Substitutions in a Nanobody Against SarZ

The target is the HTH-type transcriptional regulator SarZ from Lactobacillales.

Target sequence: MTTHVHIADQLCFSTYNVNRLFNKFYQEALAPYKLTYSQYLLLTALWENDHQELRDLGEVLHLKSNTLTPLVKRMEQRGWVSRTRPDDKRRLIVNLTDKAKASEEPIHEELATCLGRRHMSYEDYQQALALNQKFIAAFNE

Starting nanobody, numbered sequentially along the chain: QLQLVESGGGLVQAGGSMRLSCAASRNIEYYAVGWHRQAPGKQRELVAKIFYNETNYADSVKGRFTISRDNTKNTVYLQMNSLKVEDTAVYYCAAHALPLGKTYWGQGTQVTVSS

The two are predicted to dock like this:
Amino acid sequence: MTTHVHIADQLCFSTYNVNRLFNKFYQEALAPYKLTYSQYLLLTALWENDHQELRDLGEVLHLKSNTLTPLVKRMEQRGWVSRTRPDDKRRLIVNLTDKAKASEEPIHEELATCLGRRHMSYEDYQQALALNQKFIAAFNE
Amino acid sequence: QLQLVESGGGLVQAGGSMRLSCAASRNIEYYAVGWHRQAPGKQRELVAKIFYNETNYADSVKGRFTISRDNTKNTVYLQMNSLKVEDTAVYYCAAHALPLGKTYWGQGTQVTVSS
Repeated sequence: MTTHVHIADQLCFSTYNVNRLFNKFYQEALAPYKLTYSQYLLLTALWENDHQELRDLGEVLHLKSNTLTPLVKRMEQRGWVSRTRPDDKRRLIVNLTDKAKASEEPIHEELATCLGRRHMSYEDYQQALALNQKFIAAFNE
Repeated sequence: QLQLVESGGGLVQAGGSMRLSCAASRNIEYYAVGWHRQAPGKQRELVAKIFYNETNYADSVKGRFTISRDNTKNTVYLQMNSLKVEDTAVYYCAAHALPLGKTYWGQGTQVTVSS
């Protein structure tokens, strides 16, 4: 008799599937703004602290420069951010535009509304976030 | 900017009742909204929270306090009954949207319970 590993019992598959579903959620919720999830995360980092160096944004978002630079360029072309080089021309600063500043609250309201329609328990969401943080810490040991 | 304005605080006798209101500048139907309080010399503590039909209360207020929401007025209420002197504190309204990880706070309203 052979006992097989069931895919549904594997945490890694569950995490993979949740990530896929979150990506679909954000794609739908951000469609009116023509933003990808990665672009939204960049805005989120800047809404918290504007005028950040590109490399600091890369560390926060876990993105390498070859991914981050084209992403920022596209966002600049669409009027979400601007790039400047102050006194140190090696340092590239990414800044919110007025469009991006004005969009923070409408985007936040849209995301809160879309997630709220899923009727996910507040406590379950917070517990999942806490468990994810523990796994991240364990894997970084 | 989401703004929260608390009202309804004041002086009340022990055993009495009071209702606090938290008026929001826009729709907060999909926010987790809570009341926190801070007594003199103490840390701010959660008193009650509502998200959809999910409500949570601190043990010290269970059975005496009720949180409710009127989405047509963008307002959350805290009904406080059987008030005790130890309920004396500044009461703060807070709203939290799960995907944002951001909490919006009001400026607070004073509740004083006299014996």

All structures and binding outcomes here are computed predictions, not measurements.

Does R26→Y, in the binder's CDR1 loop, leave binding affinity intact?

Prediction: No, modelled affinity drops. R26 lies against the target's E105 and E109 and forms a salt bridge with each, whereas the tyrosine candidate cannot be placed reliably on the target. A neutral ring probably makes a poor substitute for a positive charge beside two glutamates. The starting design remains the current lead.

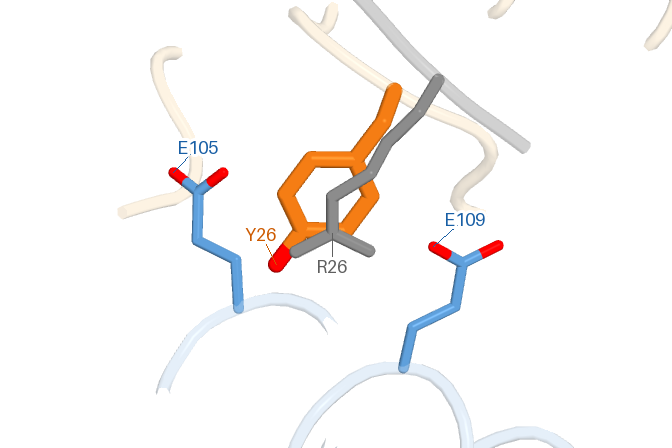
R26→Y beside target E105 and E109, with the old side chain in gray, the new one in orange and target residues in blue. Only one of the repeated predictions is pictured each time, with dashes for its possible hydrogen bonds; a bond that most other predictions lack is treated as absent in the text.

How would you characterise the joint effect of F51→E in CDR2 and Y104→R in CDR3?

Prediction: Unfavourable, as computed binding suffers. In the current lead, F51 rests on the target's Y122, and Y104 hydrogen-bonds to the target's E105. No dependable binding mode emerges for the candidate. Putting a charge where a hydrophobic ring sat may be costly, but either substitution could be responsible.

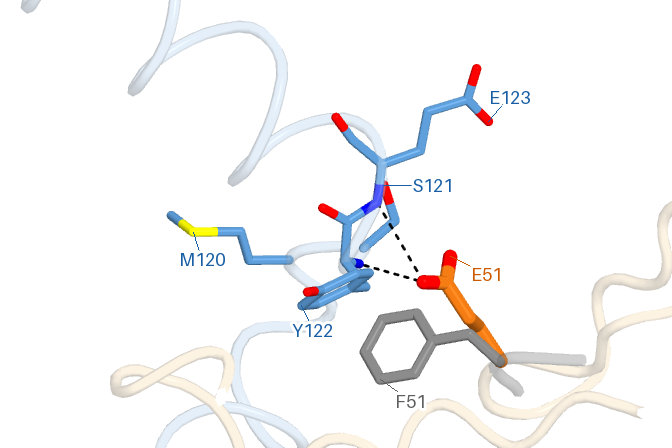
F51→E with target M120, S121, Y122 and E123.

What would you expect if K49→W and E54→Y were applied together in CDR2?

Prediction: Expect weaker binding, likely. The binder's K49 touches target Y122, while its E54 hydrogen-bonds to target S121 and the Y122 backbone. Replacing E54 removes a negative charge close to the target's E123, but any relief seems outweighed by lost polar contacts or added bulk. The candidate's placement is too uncertain to say which.

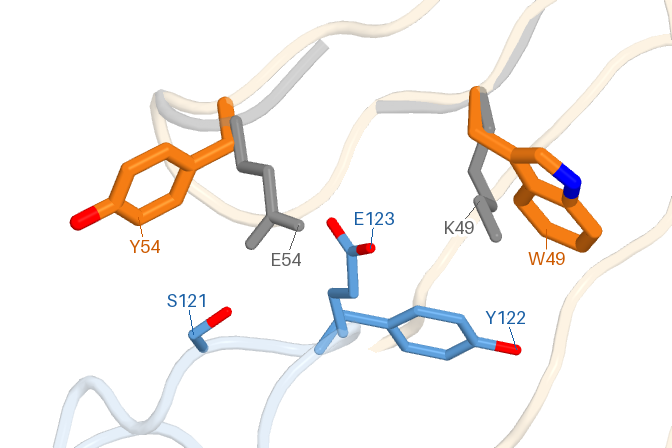
K49→W and E54→Y, laid onto the earlier design's pose, with target S121, Y122 and E123.

Which label fits F51→Y in CDR2: beneficial, detrimental or neutral?

Prediction: Beneficial for modelled binding. Tyrosine sits against target Y122 as phenylalanine does, and elsewhere the binder's Y31 gains a hydrogen bond to target E109. The added hydroxyl has no evident partner, so the local contacts do not explain the gain. This candidate becomes the current lead.

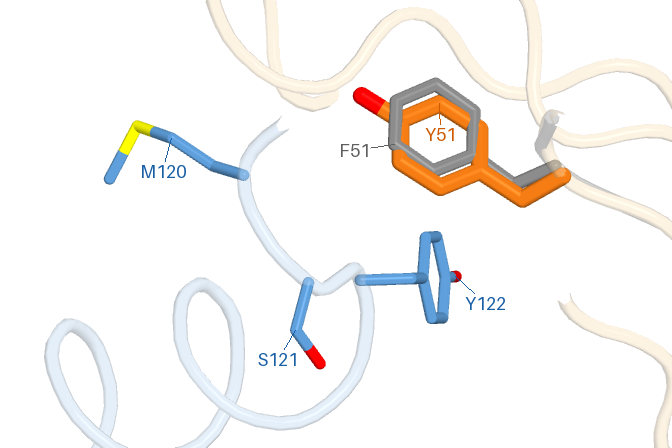
F51→Y with target M120, S121 and Y122.

Is affinity preserved after P99→M in CDR3?

Prediction: No, predicted affinity falls. P99 nestles against L111, A112 and L115, a hydrophobic patch on a target helix. With methionine, the complex has no well-defined arrangement. Proline is compact and restricts its own backbone, so a long, flexible replacement may sacrifice both fit and loop shape.

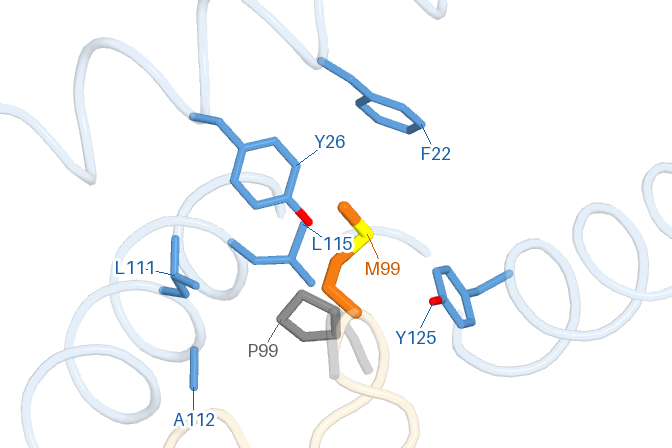
P99→M with target F22, Y26, L111, A112, L115 and Y125.

What is the effect on binding of P99→T at the same position?

Prediction: Strongly unfavourable, with computed binding suffering greatly. Nothing can be trusted about the contacts that replace proline's packing on the target helix. Threonine is close to proline in size, which suggests that being small is not enough. It lacks the ring and brings a hydroxyl to a nonpolar surface.

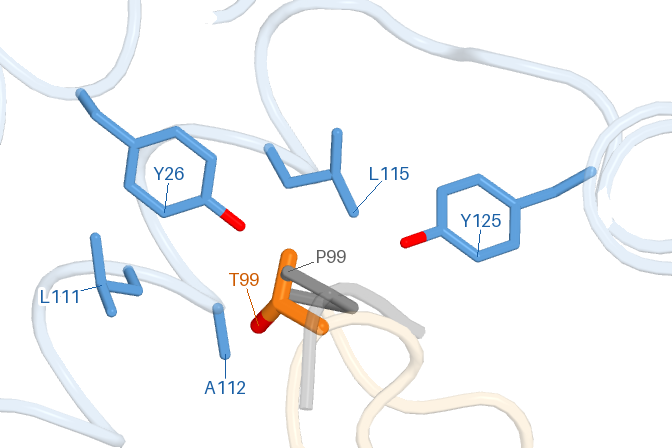
P99→T with target Y26, L111, A112, L115 and Y125.

What should happen if the binder's CDR2 receives both K49→L and Y51→R?

Prediction: Expect much weaker binding. Both original residues lean on target Y122, and in the current lead K49 also forms a salt bridge with target E123. The candidate finds no convincing fit. Leucine cannot keep that bridge, and arginine puts a charge in place of a ring, though their separate costs are unknown.

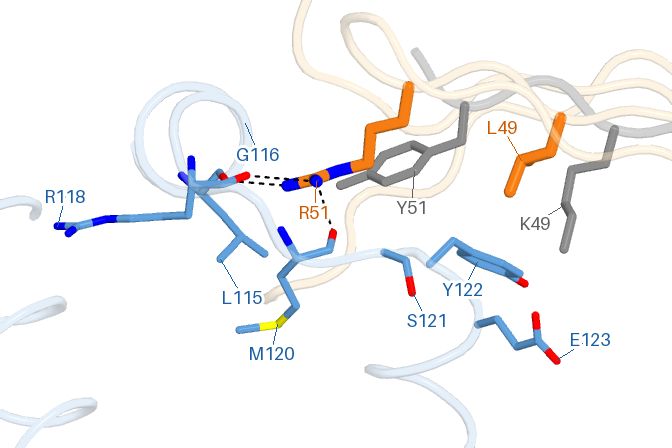
K49→L and Y51→R with nearby target residues, including M120, Y122 and E123.

Would you call H96→L, in CDR3, beneficial, detrimental or neutral?

Prediction: Detrimental, with a large loss of predicted binding. H96 is another binder residue in contact with target Y122, and how the leucine candidate would sit is unresolved. Histidine's flat, polar ring may suit that contact, or support the loop, in a way a branched hydrocarbon cannot.

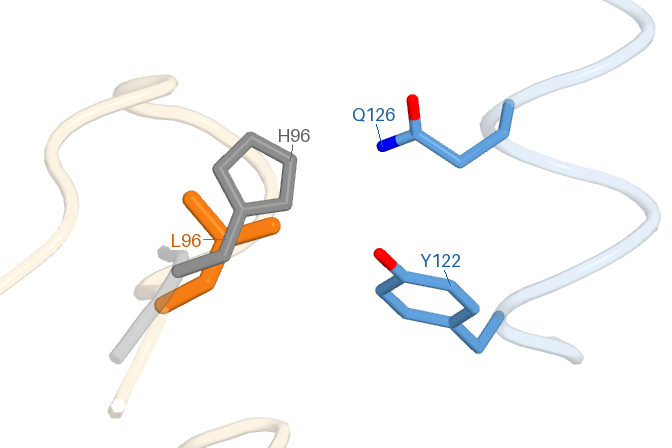
H96→L with target Y122 and Q126.

Does the binder keep its affinity with A32→M in CDR1?

Prediction: No, affinity is expected to drop. A32 meets target Y122 with only a methyl group, and the methionine candidate yields no reliable complex. There is probably little room for a longer side chain so near that ring.

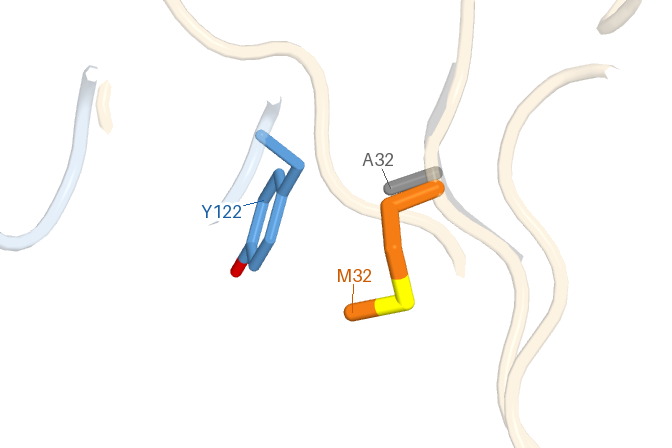
A32→M with target Y122.

How would you describe the combined effect of K49→H in CDR2 and L100→V in CDR3?

Prediction: Favourable, as modelled binding improves. H49 keeps the contact with target Y122 and replaces lysine's salt bridge to target E123 with a hydrogen bond. V100 touches target H108 and L111, as leucine does. Elsewhere, binder R26 gains packing against target E109, binder N56 hydrogen-bonds to target E123, and binder P99 reaches target F25, while binder Y31 loses its bond to E109. The shorter side chains may let the surfaces settle together, but neither can be credited alone. Both are carried into the current lead.

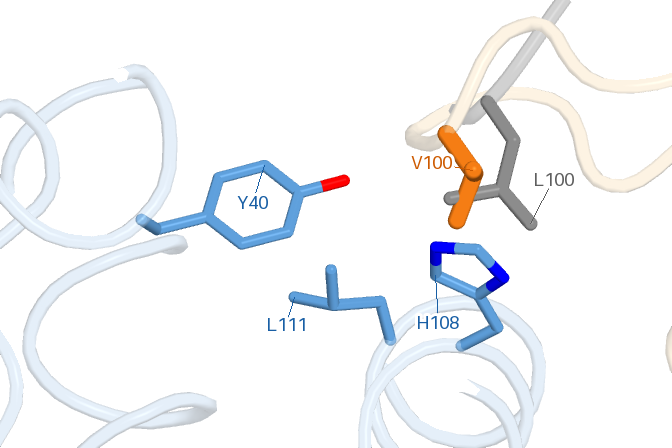
L100→V with target Y40, H108 and L111.

What would you expect from E54→F in CDR2 together with V100→I in CDR3?

Prediction: Expect far weaker binding. E54 hydrogen-bonds to target S121 and to the backbone of Y122 and E123, whereas phenylalanine merely rests against S121. I100 keeps target H108 but loses L111. Binder H96 gains contact with target Y122, and binder R26 stops packing against target E109. The missing hydrogen bonds are a plausible cause, although isoleucine may contribute.

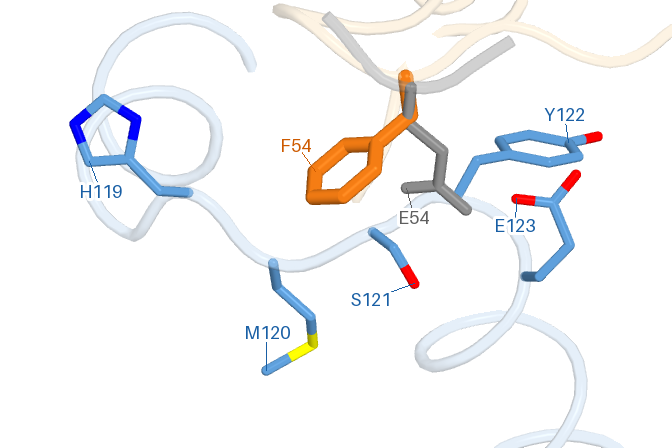
E54→F with target H119, M120, S121, Y122 and E123.

Is L98→Y in CDR3 beneficial, detrimental or neutral?

Prediction: Detrimental, and the computed loss is large. Both residues contact the target's L115, Y122 and Y125, and both hydrogen-bond through their backbone to Y125. Elsewhere, binder E54 loses its bond to target S121. Such similar contacts do not readily explain the size of the drop, though the larger, more polar ring may fit this site poorly.

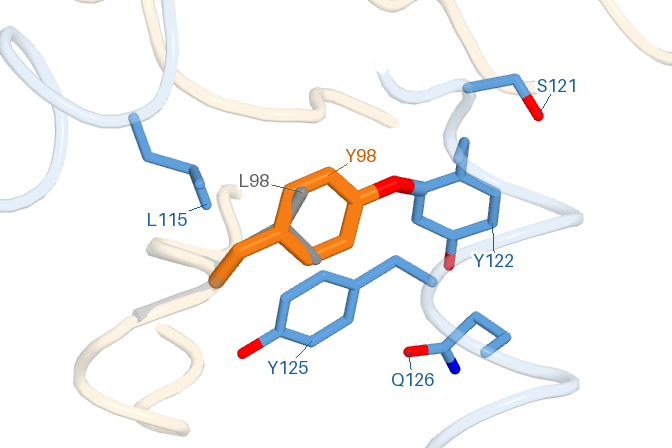
L98→Y with target L115, S121, Y122, Y125 and Q126.

Does Y51→L in CDR2 leave affinity intact?

Prediction: Yes, predicted affinity is about the same. Leucine takes over the packing against target Y122, while the neighbouring binder residue Y52 shifts its hydrogen bond from the backbone of target G116 to that of M120. Position 51 apparently does not need an aromatic ring. With no clear gain, the current lead keeps Y51.

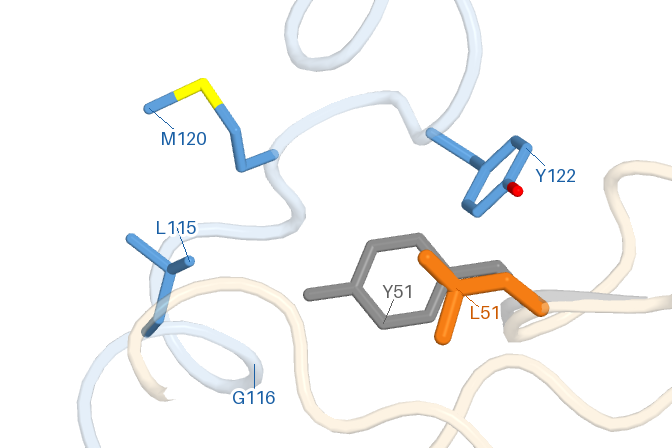
Y51→L with target L115, G116, M120 and Y122.

How would you characterise P99→L in CDR3?

Prediction: Unfavourable, since modelled binding weakens. In the current lead, P99 contacts the target's F25, Y26, L111, A112 and L115, and its backbone hydrogen-bonds to Y26. Leucine keeps F25, L111 and L115 and adds target Y125, but gives up Y26 and A112. Binder Y104 also loses a hydrogen bond to target H108. Taken with methionine and threonine, this suggests that proline's shape matters beyond its hydrophobicity.

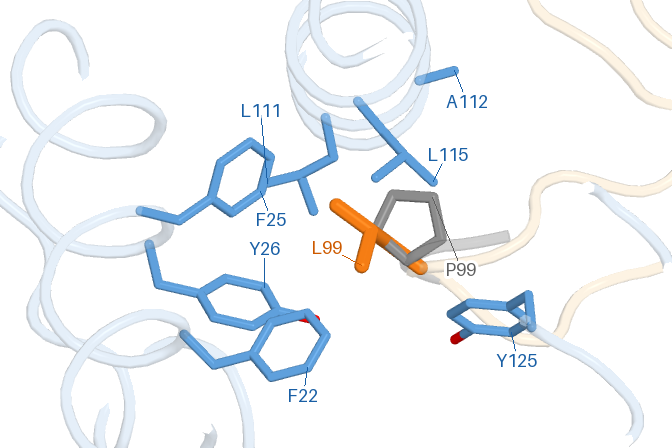
P99→L with target F22, F25, Y26, L111, A112, L115 and Y125.

What would you anticipate if Y52→L were applied in CDR2?

Prediction: Expect stronger binding, probably. Leucine still lies against target G116, although it cannot make tyrosine's hydrogen bond to that backbone. Binder R26 now packs against target E105 and P106, giving up its salt bridge to E105 and its packing on E109. Binder Y31 gains a bond to the E109 backbone, and binder E54 loses its bond to target S121. A smaller nonpolar group may suit the surface that glycine leaves open, or the benefit may come from these wider shifts. L52 joins the current lead.

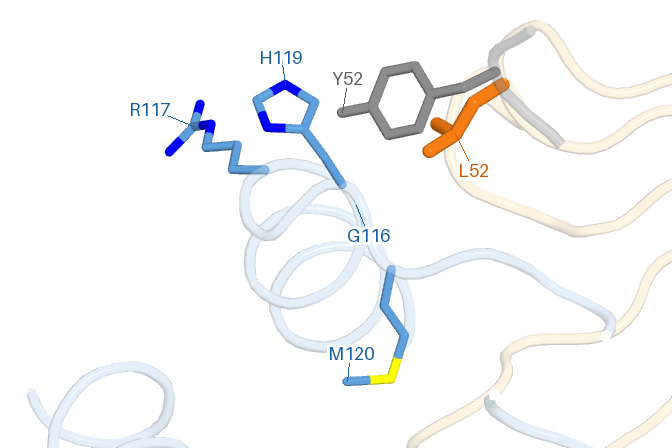
Y52→L with target G116, R117, H119 and M120.

Which label would you choose for E54→Y alone in CDR2: beneficial, detrimental or neutral?

Prediction: Detrimental, with computed binding falling sharply. E54 hydrogen-bonds to the backbone of target Y122, whereas tyrosine makes no lasting contact with the target. In CDR1, R26 also lets go of target P106, and Y31 of target E109. With the substitution isolated, it seems that a carboxylate able to accept a backbone hydrogen bond is worth keeping, even near the target's acidic E123.

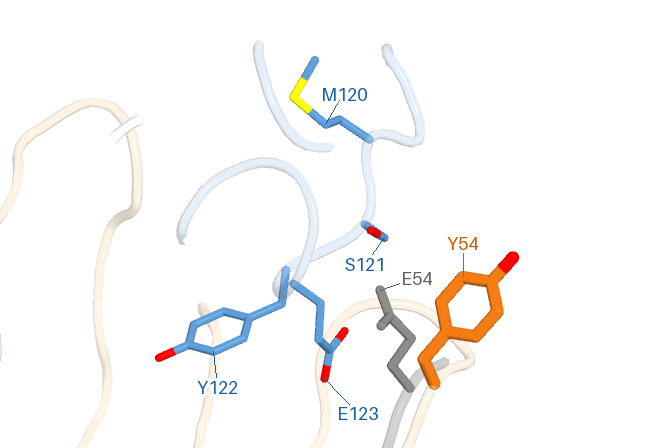
E54→Y with target M120, S121, Y122 and E123.

The best design of the series carries K49→H, F51→Y, Y52→L and L100→V. It is predicted to bind far better than the start, and its interface is modelled with confidence.

Final sequence: QLQLVESGGGLVQAGGSMRLSCAASRNIEYYAVGWHRQAPGKQRELVAHIYLNETNYADSVKGRFTISRDNTKNTVYLQMNSLKVEDTAVYYCAAHALPVGKTYWGQGTQVTVSS

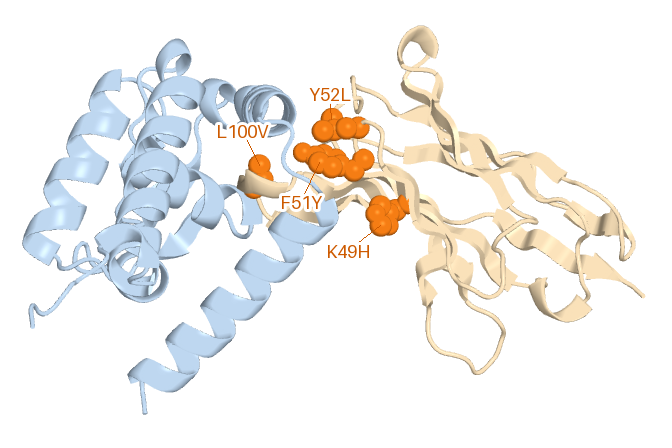
The whole final complex, with the target in pale blue, the binder in pale orange and side chains that differ from the start as orange spheres.

What, then, does SarZ want from a binder? The predictions favour compact hydrophobic residues in CDR3. Leucine at 98 meets target L115, Y122 and Y125, proline at 99 covers target F25, L111, A112 and L115, and valine at 100 touches target H108 and L111. Around the target's Y122, they favour a small residue at binder position 32, histidine at 96, and tyrosine or leucine at 51. Histidine at 49 also fits there, although its benefit is seen only together with V100.

Beside this core, the predictions favour leucine at binder position 52 against target G116, glutamate at 54 to bond with the target's Y122 backbone, and arginine at 26 facing target E105 and E109. They argue against replacing the binder's P99, adding bulk at 32 or 98, putting leucine at 96, or exchanging the charges at 26 and 54 for aromatic rings.